User: The target is a ribbon-helix-helix CopG domain-containing protein from unclassified Candidatus Micrarchaeota.

Target sequence: MVCLRLPEEIQRELKLESKQADQDRSALIRELLTSGLKARRLERALALYAQTRISLGRAAEKAGISLWEAIAEAQKRGLPSHYSAADLDEDIATAEK

Starting nanobody, numbered sequentially like the target: QVQLVESGGGLVQAGGSLRLSCTASGYDFSELLMAWYRQAPGKERELVAAIFPNGITIYADSVKGRFTISRDNTKNTVSLQMDSLKPEDTAVYYCNAVLPLKETGGVRQFWGQGTQVTVSS

In silico complex, binder last:
């Protein structure tokens, strides 16, 4: 069990969002936290990829997303600026099961 | 599984054009990375062009500016428009589909039978 105190402004926003979505407030909070943690895993994984510490396929695995999603996210962030056909071919081969 | 059928290969003079087509079946086409590879006699197979579900494309340097990959998700078709063809483009061209395995970051690949492209000087 984890307990935390929320600022009143955040509590009001959660109440409004819960009502508009016709959704239980606890379920909404769990959904938002899950999304936030997923986003942080992605940021860390892509940072390792950008530092050439891991492959993009490995970054996707760490972030819990598909290789396509990782490529799209890397492109949005401009990483790497020189992603070639040879790089894609290698990443596909490394990711094949 | 995913089945891939290529068409459009043939013989063409240098400087000419060809359009390859590949139709996929047996899976949701919109989730697949579609690609073309080629293999010339005595050489290793190489990636020519790829197109992602979101429309992002990647080309080998040797074909950039001359080849255009496109997809039509309503017809489950990927195409390769090849312009300004050179004799060194002579190869068997293979349609490739790559299925992402979302939880692991892994993939599974499927291949067509190949279609011959011959560019005469």

Every structure here, and every gain, loss or tie, is computed rather than measured.

The first trial is G105N, at a CDR3 glycine that grazes the target's G57, E61, I65, L67 and A95. Should it raise or lower binding?

Expert: Neither, most likely. Asparagine only brushes the target's I65, S66 and A95, apparently gaining no foothold. The starting design remains the template, the best so far, on which each trial builds.

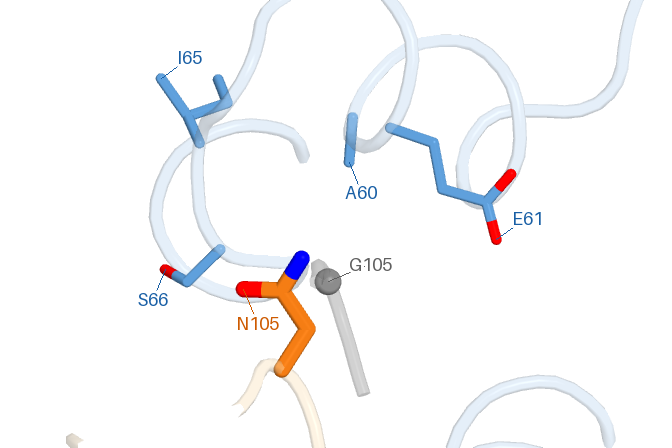
G105N near target A60, E61, I65 and S66, with the old side chain gray, the new one orange and target residues blue. These views use one predicted model apiece and draw its polar contacts as dashes; some don't hold up in repeat predictions, and the text doesn't count them.

User: E103, in CDR3, has no lasting target contact. Is binding diminished in E103D?

Expert: No, it is predicted to hold. Aspartate also stays clear, which probably explains the tie.

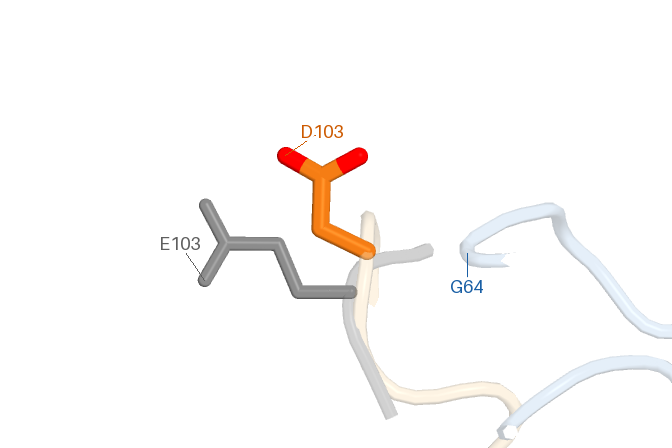
E103D with target G64.

User: Back at the loosely touching G105, what's the verdict on G105Y?

Expert: Neutral, with predicted binding about unchanged. The ring finds room against the target's G64 and I65, to no evident benefit.

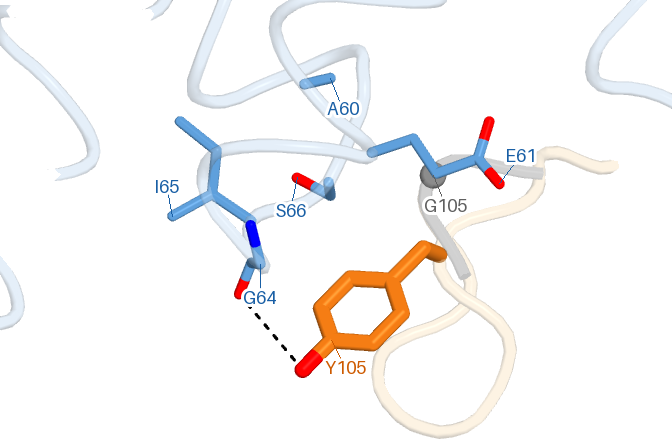
G105Y with target E61, G64, I65 and S66.

User: L33, in CDR1, rests on the target's W68, and G106, in CDR3, skims its A95. How does L33I with G106D change binding?

Expert: It boosts predicted binding and becomes the template. I33 stays on W68, and D106 forms a salt bridge with the target's K97. The binder's E31 and P53 leave W68, while its V107 and G105 backbone engage it, and its I56 reaches target K76. CDR3 seems better seated, though neither change can take sole credit.

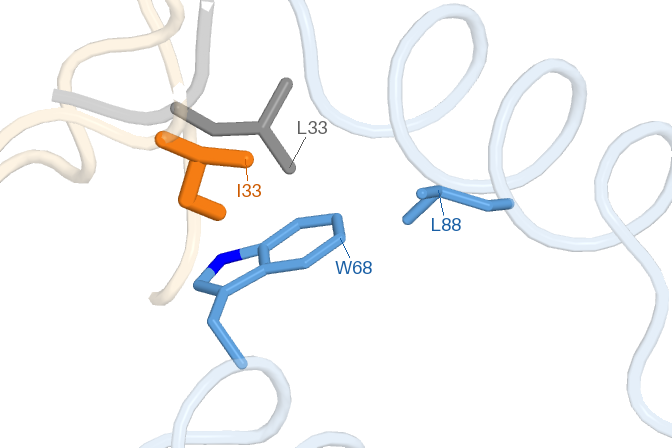
L33I with target W68 and L88.

User: V107, in CDR3, touches the target's W68, A95 and E96, with backbone hydrogen bonds to A95 and K97. What impact has V107I?

Expert: Predicted binding strength drops sharply, and no reliable pose emerges. The site may be too snug for an extra carbon.

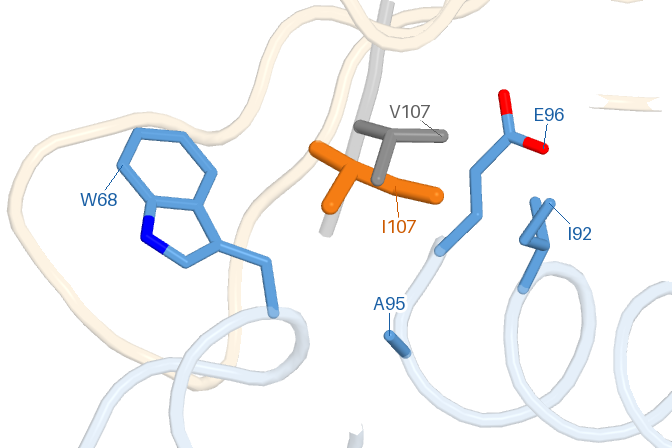
V107I with target W68, I92, A95 and E96.

User: D106 pairs with the target's K97. How does D106Y compare with the template?

Expert: It falls short in predicted affinity. Tyrosine lies against K97 without a salt bridge, and the binder's G105 and I56 lose target W68 and K76, respectively. Aspartate may help position the loop as well as supply charge.

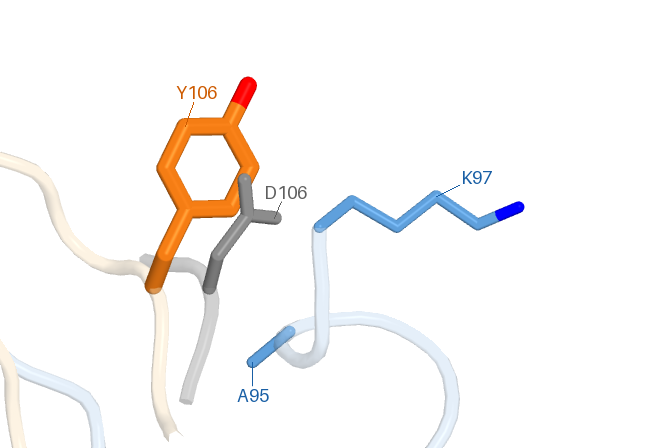
D106Y with target A95 and K97.

User: Should V107F, replacing the valine against the target's W68, A95 and E96, raise or lower binding?

Expert: Lower it greatly, most likely. The complex cannot be placed with confidence, suggesting that a ring doesn't fit here either.

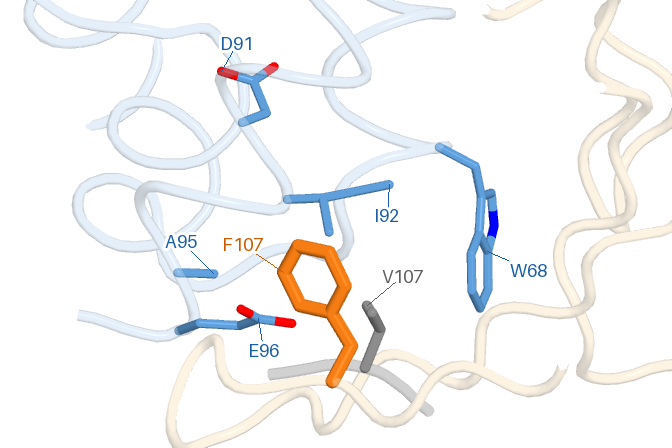
V107F with target W68, I92, A95 and E96.

User: G105 now hydrogen-bonds to the target's W68 through its backbone. Is binding diminished by G105N on this template?

Expert: No, it is predicted to be enhanced, and this becomes the template. N105 keeps that bond, nestles against the target's L67 and hydrogen-bonds to L67's backbone. The binder's D106 loses its salt bridge, so that pairing appears dispensable. The same change was neutral earlier; the intervening changes probably brought the loop within reach.

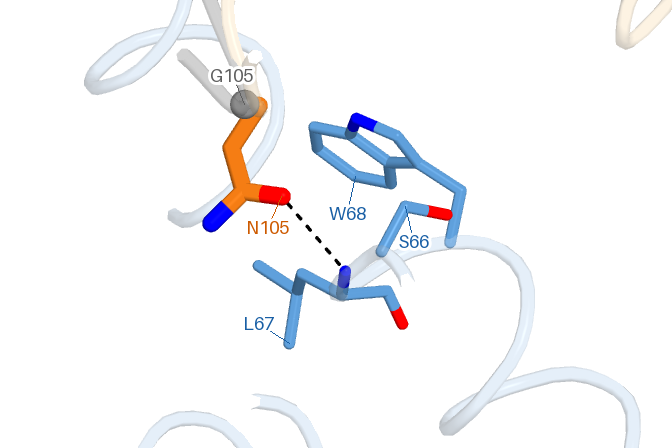
G105N with target S66, L67 and W68.

User: What's the verdict on V107T, at the valine lying against the target's W68, A95 and E96?

Expert: Unfavourable, with far weaker predicted binding and no dependable pose. Threonine has valine's shape but swaps a methyl for a hydroxyl, so the site seems to require nonpolar character as well as the right size.

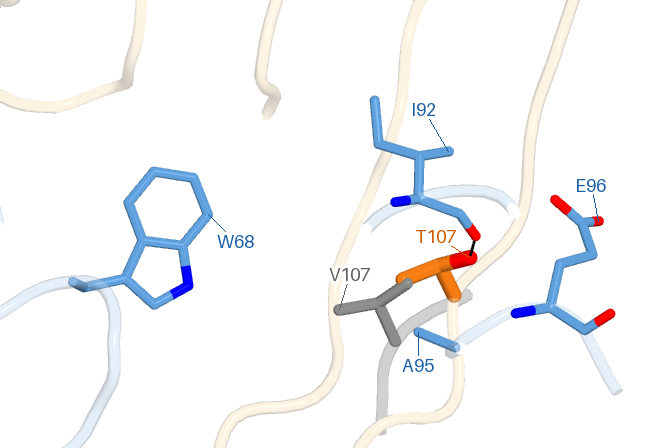
V107T with target W68, I92, A95 and E96.

User: Q109, in CDR3, contacts the target's I92 and hydrogen-bonds to its E96. How does Q109R change binding?

Expert: It leaves predicted binding about as is, so Q109 stays. Arginine keeps both neighbours and forms a salt bridge with E96, perhaps only trading one polar interaction for a comparable one.

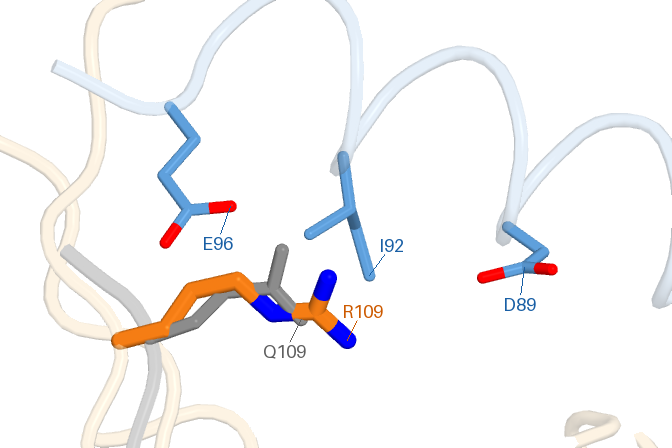
Q109R with target D89, I92 and E96.

User: Y59, in CDR2, grazes the target's A85, and P100, in CDR3, sits on its W68. What impact has Y59H with P100G?

Expert: Predicted binding strength decreases greatly. H59 still grazes A85, but G100 hardly reaches W68. The binder's N105 loses its bond to W68, V107 slips off it, and I58 leaves target Q75. Losing proline's rigid ring plausibly loosens CDR3, though neither change is tested alone.

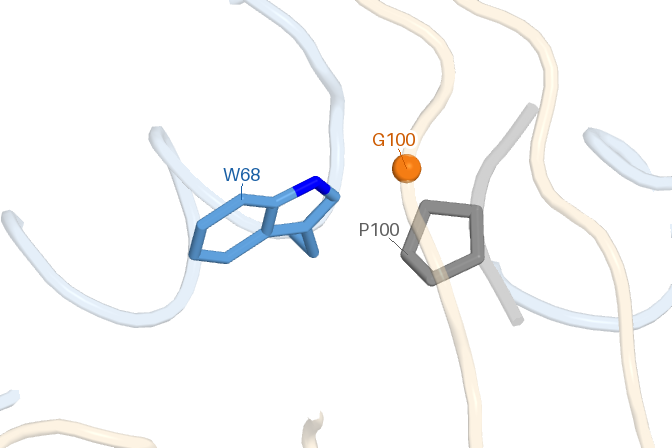
P100G with target W68.

User: I58, in CDR2, fits among the target's Q75, Y83, A85 and L88. How does I58D compare with the template?

Expert: It falls far short in predicted affinity, with no trustworthy pose. Burying a charge in this largely nonpolar patch is probably costly.

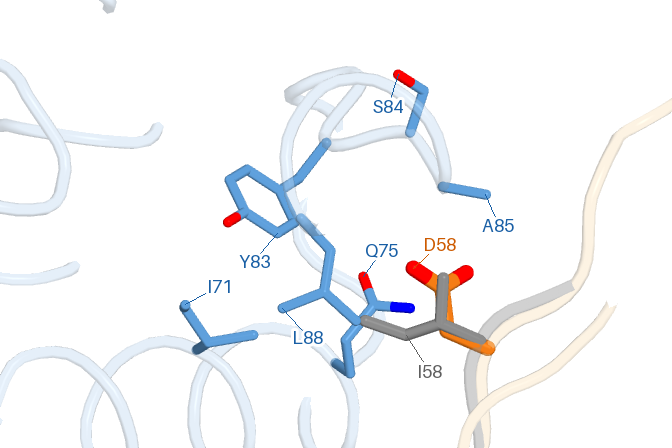
I58D overlaid on the template's pose, with target I71, Q75, Y83, A85 and L88.

User: N105 bonds to the target's L67 and W68, and D106 leans on its K97. Should N105G with D106G raise or lower binding?

Expert: Lower it, most likely. Both glycines make only glancing contact, around the target's W68 and A95, and the binder's V107 loses its backbone bond to K97. L33I, still present, apparently cannot hold the loop in place alone.

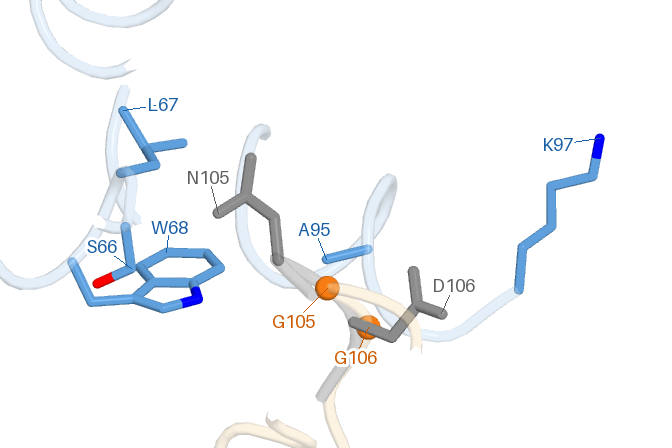
N105G and D106G with target L67, W68, A95 and K97.

User: N54, in CDR2, just brushes the target's A72. Is binding diminished in N54D?

Expert: No, it is enhanced in the prediction, and this becomes the template. Aspartate brushes A72 just as lightly, so the contacts don't explain the gain.

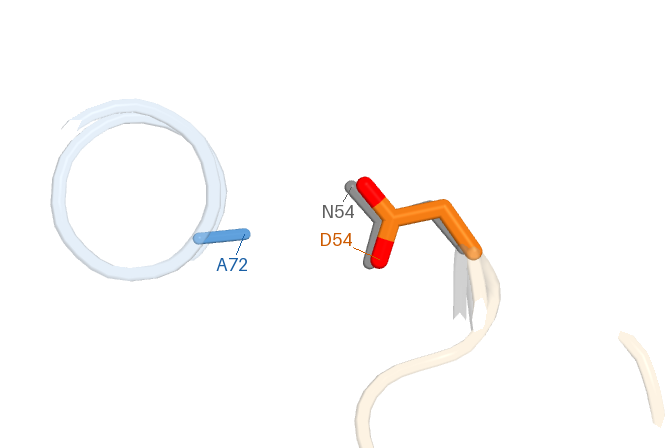
N54D with target A72.

User: What's the verdict on N105W, replacing the asparagine bonded to the target's L67 and W68?

Expert: Unfavourable, with much weaker predicted binding. Tryptophan spreads over the target's A60, I65, S66 and L67, but both hydrogen bonds vanish, and the binder's F52 leaves target A72. Added surface seemingly cannot replace those bonds.

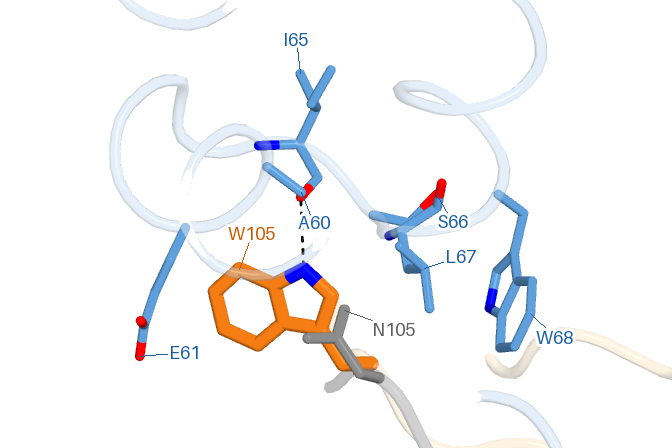
N105W with target A60, I65, S66, L67 and W68.

User: F52, in CDR2, presses against the target's W68, I71, A72 and L88, while R108, in CDR3, makes no stable contact. How does F52V with R108K change binding?

Expert: It severely erodes predicted binding. Neither new residue holds on to the target, and the binder's I56, I58 and N105 each lose some contact. A gap left by the ring is the likelier cause, though the changes aren't separated.

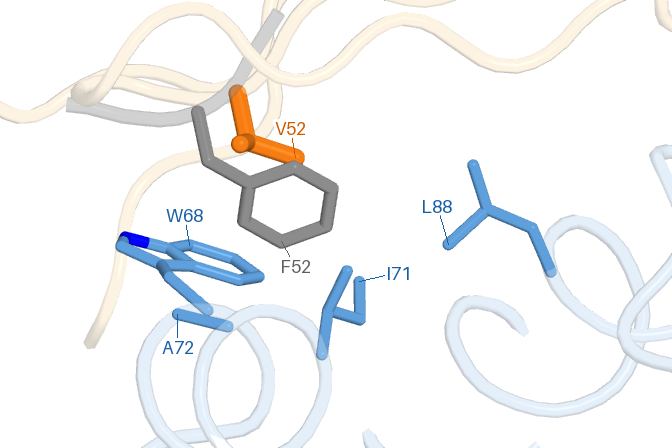
F52V with target W68, I71, A72 and L88.

User: I56, in CDR2, lies along the target's A72, Q75 and K76, and N105 bonds to its L67 and W68. What impact has I56L with N105T?

Expert: Predicted binding strength decreases. L56 meets the target's I71 and Q75, giving up A72 and K76, while T105 holds W68 but loses L67. The binder's F52 and I58 also shed contact. Either change could be responsible.

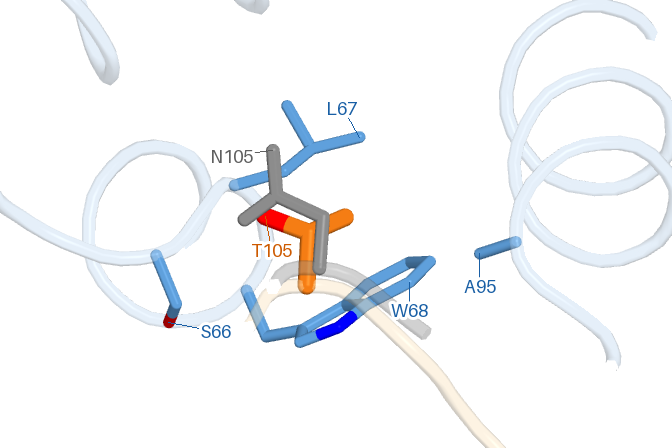
N105T with target S66, L67, W68 and A95.

User: How does N105F, again replacing the asparagine bonded to the target's L67 and W68, compare with the template?

Expert: It falls well short in predicted affinity. Phenylalanine merely skims the target's I65, L67, W68 and A95, without either bond, and the binder's F52 leaves target A72. Tyrosine is tolerated here in the starting design, so rings probably cost most once there are hydrogen bonds to lose.

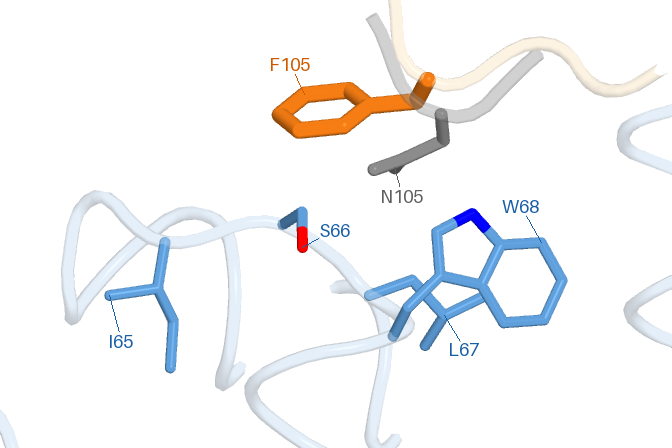
N105F with target I65, S66, L67 and W68.

User: Which design is best overall?

Expert: The one carrying L33I, N54D, G105N and G106D. It is predicted to bind far better than the start, with moderate confidence in the modelled interface.

Final sequence: QVQLVESGGGLVQAGGSLRLSCTASGYDFSELIMAWYRQAPGKERELVAAIFPDGITIYADSVKGRFTISRDNTKNTVSLQMDSLKPEDTAVYYCNAVLPLKETNDVRQFWGQGTQVTVSS

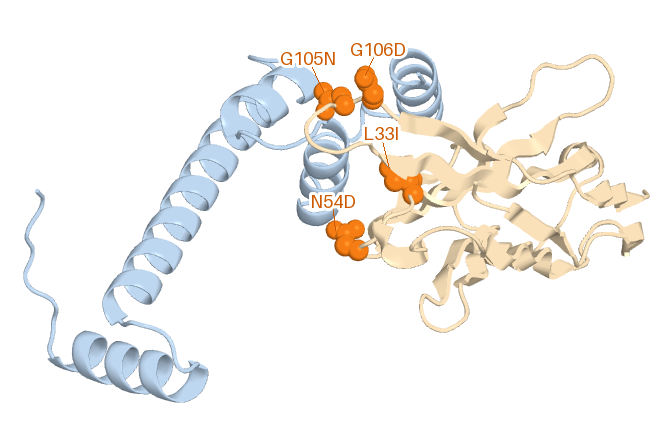
The final complex, with the target pale blue, the binder pale orange and side chains that differ from the start as orange spheres.

User: What does this target want from a binder?

Expert: The predictions favour nonpolar cover for the target's helices. The binder's I33, F52, P100 and V107 surround target W68, while its L47, F52 and I58 share target L88 and its I56 lies along A72, Q75 and K76. Framework Y37, hydrogen-bonded to target D89, and V98, against target I92, contribute too, though neither is varied.

In CDR3, they favour valine at 107, whose backbone pairs with the target's A95 and K97, asparagine at 105 to reach the backbone of target L67, and aspartate at 106 beside K97. Glutamine or arginine serves at 109, facing target E96. In CDR2, aspartate is preferred at 54, for unclear reasons.

They argue against a larger or polar side chain at 107, a negative charge at 58, tyrosine at 106, and rings at 105 once the loop is seated. Shrinking F52 or P100 also looks risky, though that evidence comes from paired changes.